The surface this minibinder covers on its target, a DUF3016 domain-containing protein from Undibacterium, is mostly loops, along with a short stretch of strand and a few helical residues. It offers a mixture of backbone groups, charges and hydrophobic side chains.

Target sequence: MKKLLLATLLLGSLSHTALAGEAKVSWGKLDNFSDIHPGHSENKDQFRARLMQEFADVFNGFAQKLPEGFVLQIDVSDLDLAGDIRPGIWLQGTQIRLMREIYWPKMSFTYELRNAQQEVVAKGKEELNDMDYLHRVKIPSGKTSFDYEEKMLQTWFKRQVATGQFPSKDSKAIAGNP

Starting binder: SNDNSPAAQARRRELRRQIEELLERLKRYIAPDSRRQILSYAPKFSVASLRAMLRILRRVEAEARAEEAAAQ

Computed backbone of the complex, before any changes:
Amino acid sequence: MKKLLLATLLLGSLSHTALAGEAKVSWGKLDNFSDIHPGHSENKDQFRARLMQEFADVFNGFAQKLPEGFVLQIDVSDLDLAGDIRPGIWLQGTQIRLMREIYWPKMSFTYELRNAQQEVVAKGKEELNDMDYLHRVKIPSGKTSFDYEEKMLQTWFKRQVATGQFPSKDSKAIAGNP
Amino acid sequence: SNDNSPAAQARRRELRRQIEELLERLKRYIAPDSRRQILSYAPKFSVASLRAMLRILRRVEAEARAEEAAAQ
């Protein structure tokens, strides 16, 4: 009898293994967004799929800080990516996204935080921008396309925790383990 | 001209090195996807196209430095 090598794909999320919150991200009509253009030869649909996945990963990274059973729902209505695409600056049908101080990122979304009992414990509407974005990310990682946007969102999330709008999974661990 | 000659190949290698060095200096001013695209295309370009690419990137650097100077 030949034992089959069971290639069980272990697709456990970190929130599942870490007993933390999760984030759910929905997107409005992408054709109406201010600037989510790839600025290079990447297919538009492929870029949009990658963008939505990378932003979902960003918000789920924040959710690792939330208590178990909490769900952060994000509904994105607009995104203006950092930089601007300059036509004709590059040879032969290629466009380049330039990062200048006047091309700061902007994002509009609503959020709703539900506890383990599905009760809404925080909600709001945000119109974020980061006019100082070039100073906040001095050395981009180069591993993702959205370091500036991630930093803008990280600053927002940390403020929600610091002001007590969002609970912290690790608040006692941080305060009680100096 | 003959893009496959040893002299042209050596010139392309030197121009690509200059592009790579310049893209590192421009890390803050050109989006990562755009920088990766330039790097992916550079091995395929002629000497003339590589020189044009360098001229464009040097203009981006000059504009960025002028903007920083004006902000002070």

Nothing here was measured: the structures and the effects on binding are all computational predictions. Each step tests one substitution in the working design, the best binder up to that point.

## Step 1: P32K

Problem: Might the P32K variant be expected to bind the target more poorly?

Solution: No; it is predicted to bind better. In the binder's second helix, Pro32 only grazes target Thr144. Lysine hydrogen-bonds to the backbone of target Gly142 and rests against Gly142 and Ser145, which plausibly explains the gain. Binder Arg36 gives up its own bond to Gly142, while binder Lys27 gains contact with target Pro140. P32K enters the working design.

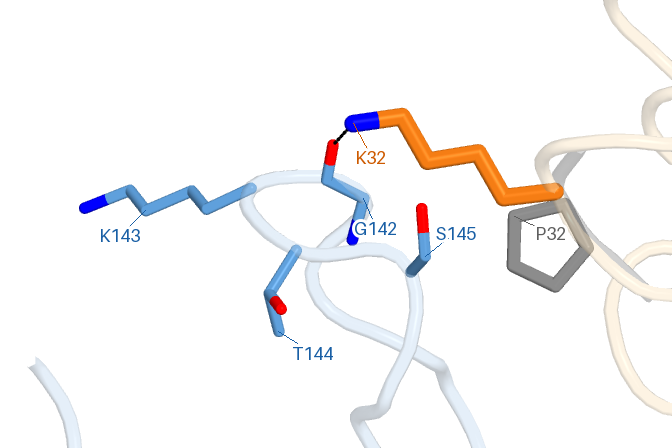
P32K, with the old side chain in gray, the new one in orange, and target Gly142 through Ser145 in blue. Each close-up shows one of several predicted models, with close polar atoms joined by dashes; the text follows the consensus of the predictions, so the two can differ.

## Step 2: I30E

Problem: How would predicted binding shift if the binder took on I30E?

Solution: It is expected to weaken. Ile30, in a binder loop, lightly brushes target Arg97, Leu98 and Met99. With glutamate the binder sits differently, and the new side chain lies against target Tyr103, near the like charge of Asp84. That repulsion may contribute, though the altered pose makes the cause uncertain. Ile30 stays.

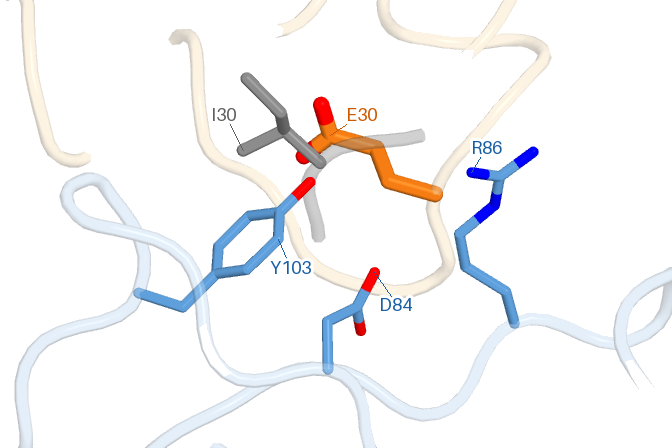
I30E near target Asp84, Arg86 and Tyr103, with the old binder laid onto the new pose.

## Step 3: Q37S

Problem: Assuming the Q37S variant were built, would it be expected to beat the working design at binding?

Solution: Probably not; they are predicted to be about even. Gln37, in the binder's second helix, hydrogen-bonds to target Ser41 and to the backbones of Ser41 and Gln95. Serine forfeits these bonds and only skims target His40. Binder Ile30 gains contact with target Ile96, while binder Ile56 loses target Ile89. Perhaps the changes offset, or those bonds add little. Gln37 is retained.

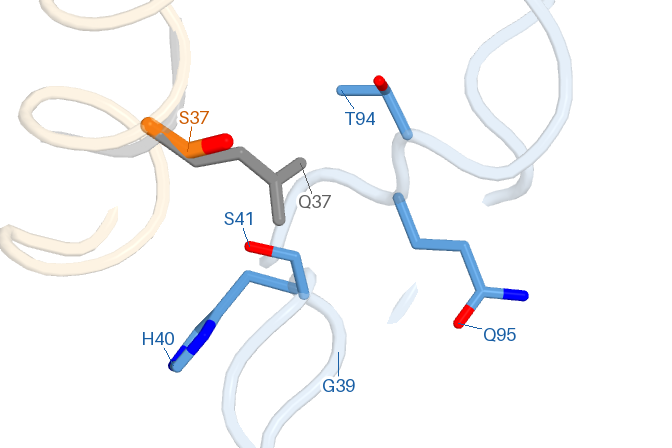
Q37S beside target His40, Ser41 and Gln95.

## Step 4: S34A

Problem: Is the S34A variant expected to bind more poorly?

Solution: Yes, far poorer binding is expected. Ser34, in the binder's second helix, sits against target Ile96 and hydrogen-bonds to the backbone of Arg97. With alanine the binder cannot be placed reliably, so there are no new contacts to inspect. Since alanine lacks only the hydroxyl, that group probably helps anchor the binder to the target's strand. Ser34 stays.

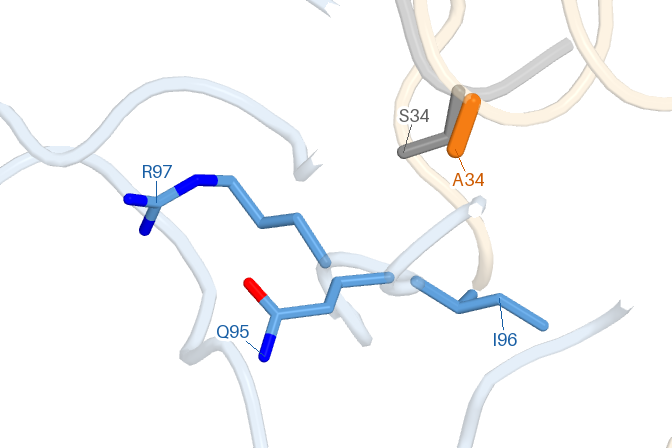
S34A with target Gln95, Ile96 and Arg97.

## Step 5: K32S

Problem: What would K32S do to modelled binding?

Solution: It is predicted to weaken it. Binder Lys32 bonds to the backbone of target Gly142, whereas serine hardly reaches that loop. Binder Lys27 and Arg28 also lose contact with target Pro140, although binder Ile30 gains target Ile96. With both proline and serine trailing lysine, reach seems to matter here. We keep Lys32.

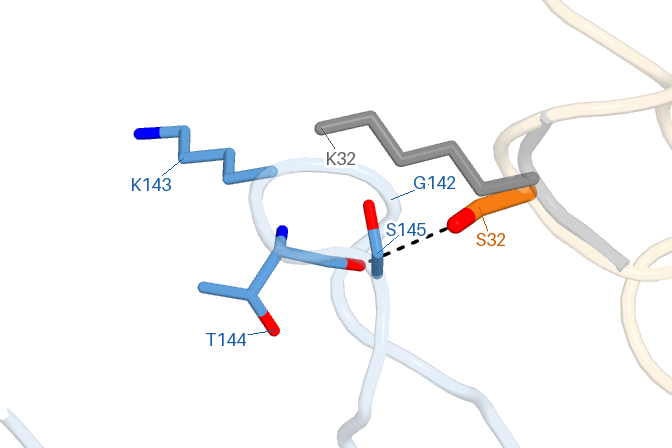
K32S alongside target Gly142, Thr144 and Ser145.

## Step 6: D33E

Problem: Would a D33E variant outdo the working design?

Solution: Probably not; its predicted binding falls short. Asp33, in the binder's second helix, forms a salt bridge with target Arg50 and a hydrogen bond with Ser145, close to the like charge of Glu42. Glutamate does all the same things, so the contacts do not explain the loss. Its extra methylene may simply fit less comfortably. Asp33 remains.

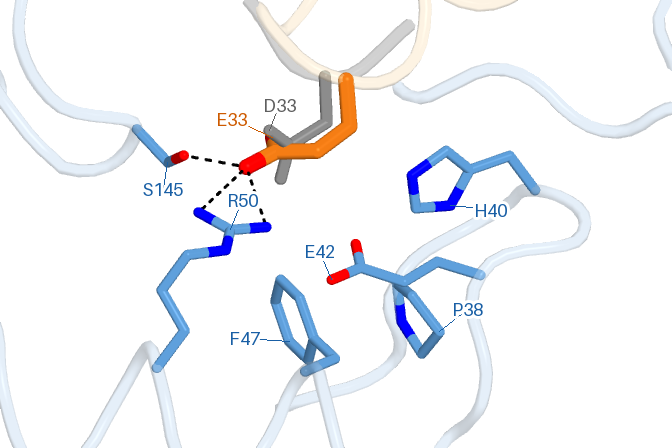
D33E among target His40, Glu42, Arg50 and Ser145.

## Step 7: Y29L

Problem: Might Y29L be predicted to loosen the binder's hold on the target?

Solution: Yes, much poorer binding is expected. Tyr29, in the binder's loop, makes a backbone-to-backbone hydrogen bond with target Met99, and leucine preserves it. Binder Glu67 loses contact with target Glu101, while binder Asp33 and Gln37 gain target His40. These shifts do not readily account for so large a drop. Tyr29 stays.

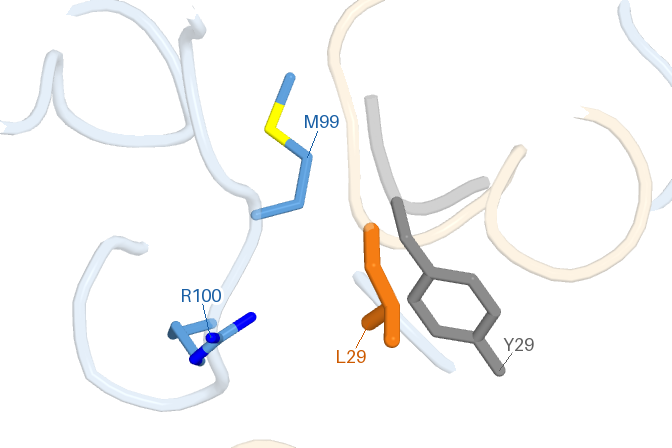
Y29L next to target Met99 and Arg100.

## Step 8: K32E

Problem: How would computed binding respond if the binder carried K32E?

Solution: It is expected to weaken sharply. Like binder Lys32, glutamate bonds to the backbone of target Gly142, but it brings a negative charge near target Asp147. Binder Lys27 and Arg28 lose target Pro140, and Arg28 also loses its bond to target Tyr148. Repulsion is a plausible cause, and a new salt bridge from binder Glu63 to target Arg86 does not compensate. Lys32 is kept.

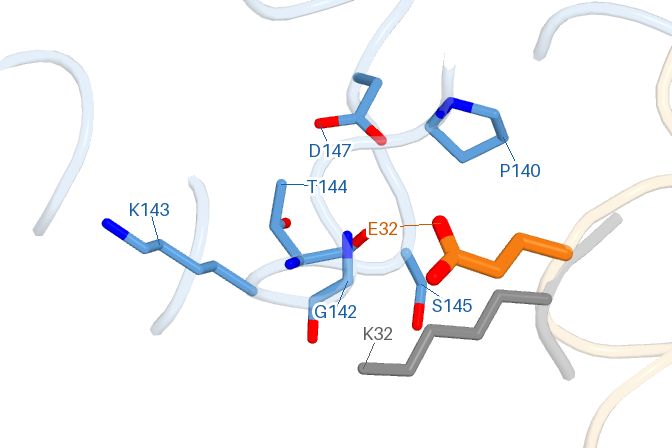
K32E with target Pro140, Gly142 and Asp147.

## Step 9: I56L

Problem: If the I56L variant were made, would it be expected to bind better than the working design?

Solution: Most likely, yes; its predicted binding is stronger. In the binder's third helix, both isoleucine and leucine lie against target Ile89 and Trp90. The gains appear elsewhere: binder Asp33 and Gln37 meet target His40, and binder Ser34 bonds to the backbone of target Gly39. Leucine's different branching may let the whole binder settle better while keeping this patch hydrophobic. I56L is carried forward.

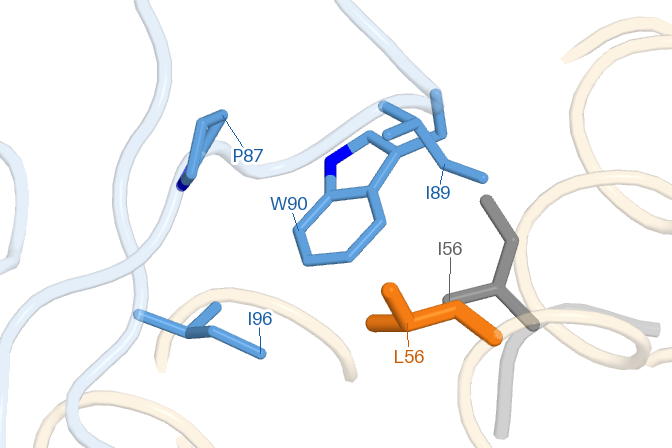
I56L beside target Ile89, Trp90 and Ile96.

## Step 10: K32R

Problem: Is poorer binding to be expected from K32R?

Solution: No; binding is predicted to be similar. Arginine keeps binder Lys32's bond to the backbone of target Gly142 and adds bonds to target Ser145 and the Lys143 backbone. It also approaches the like charge of target Arg50, which may cancel the benefit. Either long, positive side chain seems to serve, and Lys32 stays.

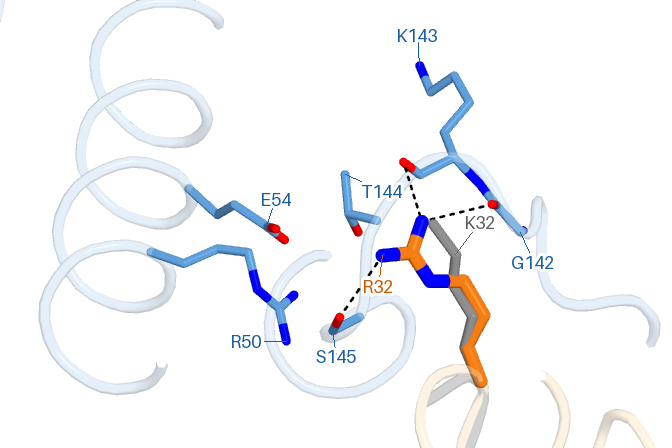
K32R near target Arg50, Gly142, Lys143 and Ser145.

## Step 11: R28K

Problem: How would predicted binding shift with R28K?

Solution: It is expected to stay about the same. In the binder's loop, Arg28 bonds to the backbone of target Leu134 and, through its own backbone, to target Tyr148. Lysine keeps both bonds, leaning on Leu134 in place of target Lys138 and Pro140. The preserved bonds may explain the tie. Arg28 remains.

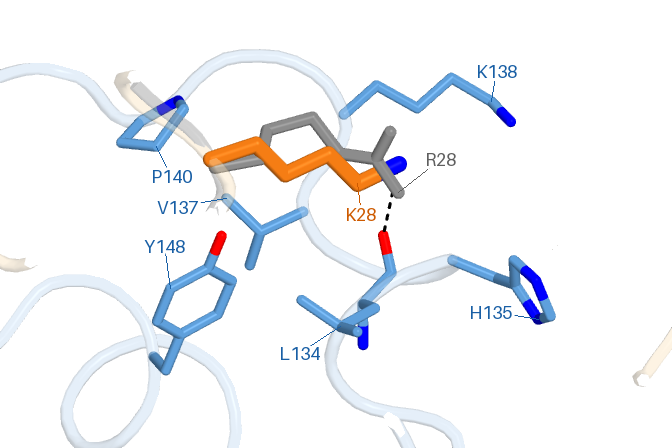
R28K among target Leu134, Lys138, Pro140 and Tyr148.

## Step 12: I38V

Problem: Assuming we built the I38V variant, would it beat the working design?

Solution: Probably not; it is predicted to bind less well. Ile38, in the binder's second helix, rests against target Trp90. Valine, one carbon smaller, loses that contact and only grazes target Thr94 and Ile96. The contacts with target Gly39 and His40 that arrived with I56L also vanish, suggesting that isoleucine's bulk helps seat the helix. Ile38 stays.

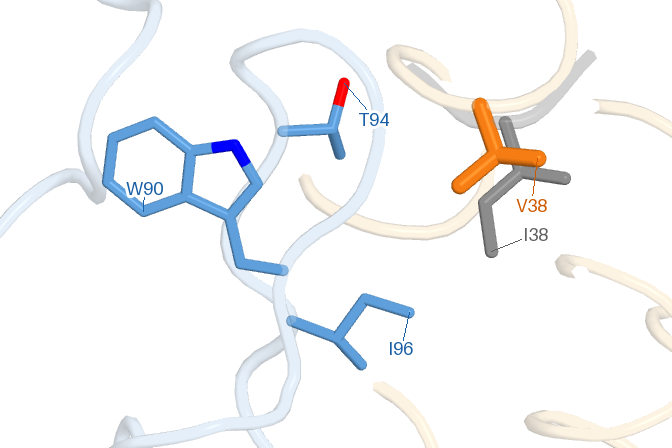
I38V with target Trp90, Thr94 and Ile96.

## Step 13: Y29H

Problem: Might the Y29H variant be predicted to bind the target more poorly?

Solution: Yes, a large loss is expected. Histidine keeps binder Tyr29's backbone bond to target Met99. However, binder Lys27 and Arg28 lose target Pro140, and Arg28 loses target Tyr148, while new contacts form at target Arg86, Leu91 and Gln92. Since leucine also fares badly, tyrosine may help shape the binder's loop, though its target contacts do not show this. We keep Tyr29.

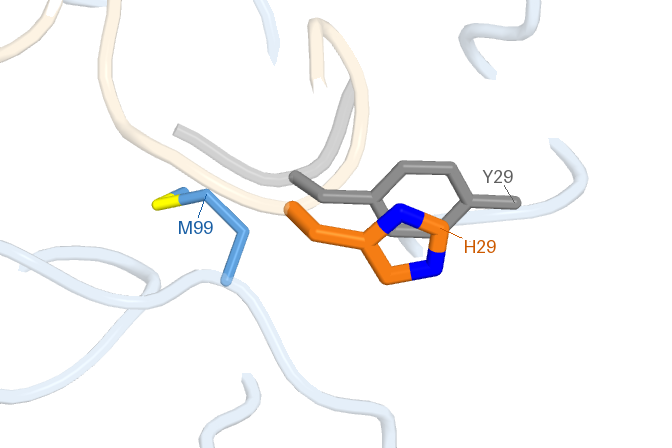
Y29H beside target Met99.

## Step 14: Y41D

Problem: What would happen to modelled binding if the binder took on Y41D?

Solution: It is predicted to strengthen. Tyr41, in the binder's second helix, hydrogen-bonds to target Ser41 and lies against target Thr94. Aspartate makes no lasting contact, and binder Gln37 loses its bonds to the backbones of target Ser41 and Gln95. These are all losses, so the contacts leave the improvement unexplained. Y41D joins the working design.

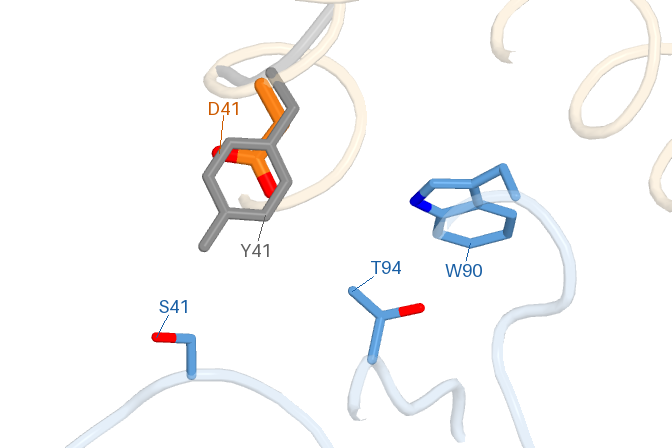
Y41D with target Ser41, Trp90 and Thr94.

## Step 15: A52D

Problem: Would an A52D variant be expected to bind more tightly than the working design?

Solution: Probably not; it is predicted to fall far short. Ala52, in the binder's third helix, nestles against target Trp90, whereas aspartate just brushes target Leu91. Binder Leu56 also loses Trp90, and binder Ser34 loses its bond to target Gly39. A carboxylate is costly to take out of water, which probably makes it a poor match for this hydrophobic patch. Ala52 stays.

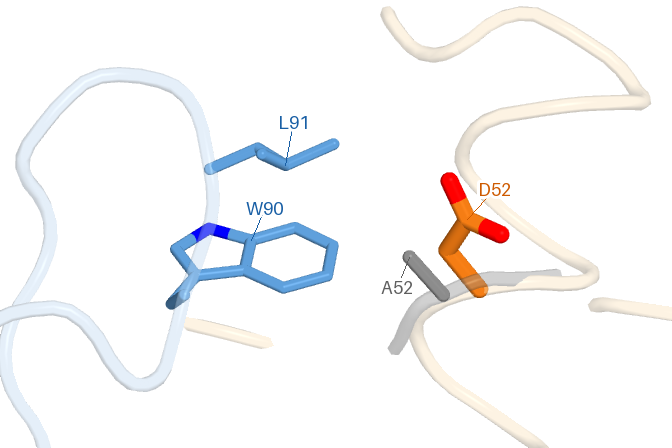
A52D next to target Trp90 and Leu91.

## Step 16: Q37N

Problem: Is Q37N predicted to reduce binding?

Solution: Yes, poorer binding is expected. Binder Gln37 now rests against target His40; the shorter asparagine hydrogen-bonds to target Ser41 instead. Binder Asp33 loses His40 and binder Ser34 loses target Gly39, although binder Ile38 gains target Ile96. The new bond seemingly fails to repay the poorer fit of its neighbours. Gln37 remains.

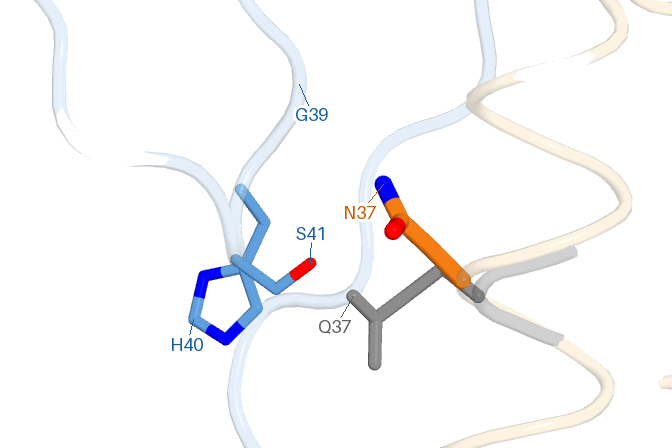
Q37N alongside target Gly39, His40 and Ser41.

## Step 17: Q37L

Problem: How would predicted binding shift if the binder carried Q37L?

Solution: It is expected to weaken greatly. Leucine keeps binder Gln37's contact with target His40 and adds target Ser41 and Thr94, but binder Ser34 loses its bond to target Gly39. A nonpolar side chain may cover polar groups here without satisfying them. That would fit serine's earlier tie and asparagine's smaller loss. Gln37 stays.

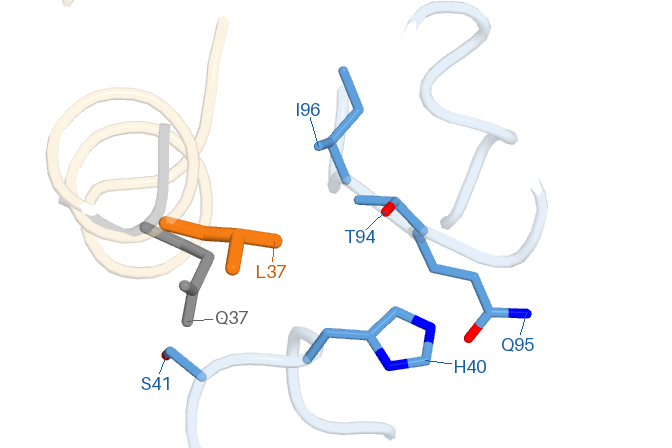
Q37L among target His40, Ser41 and Thr94.

## The resulting design

The best design overall carries P32K/I56L/Y41D. It is predicted to bind far better than the starting binder, and its interface is modelled with confidence.

Final binder: SNDNSPAAQARRRELRRQIEELLERLKRYIAKDSRRQILSDAPKFSVASLRAMLRLLRRVEAEARAEEAAAQ

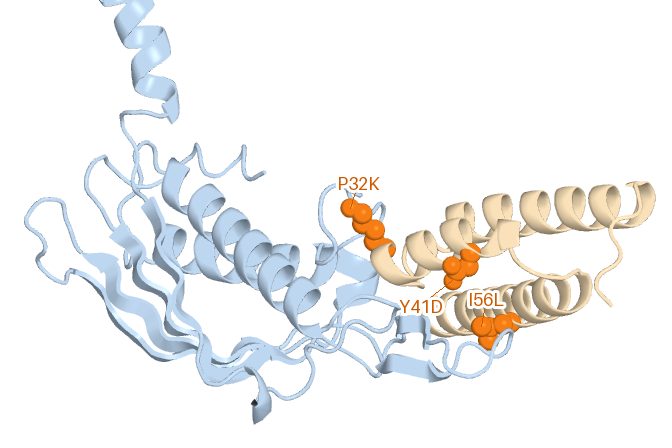
The whole final complex, with the target in pale blue, the binder in pale orange and the P32K/I56L/Y41D side chains as orange spheres.

## What does this target want?

The predictions favor a binder that pairs its backbone with the target's, as binder Tyr29 and Ala31 do with target Met99 and Arg97. Around that pairing, they prefer tyrosine to leucine or histidine at binder position 29, isoleucine to glutamate at 30, and a serine hydroxyl at 34. At binder position 33, aspartate is the preferred partner for target Arg50. Long, positive side chains suit binder positions 28 and 32, where lysine and arginine fare alike.

Around target Ile89 and Trp90, the predictions favor hydrophobic side chains of a particular shape: binder Ile38, Ala52 and Leu56. Binder position 37 favors glutamine, with serine tolerated in an earlier design, and position 41 does better with aspartate than tyrosine despite losing its contacts. Binder Phe45 and Met53 also meet Trp90, and binder Glu63 and Glu67 form salt bridges with target Arg100, but no step tests them.

The predictions argue against negative charge at binder positions 32 and 52, shorter side chains at 32 and 38, and asparagine or especially leucine at 37.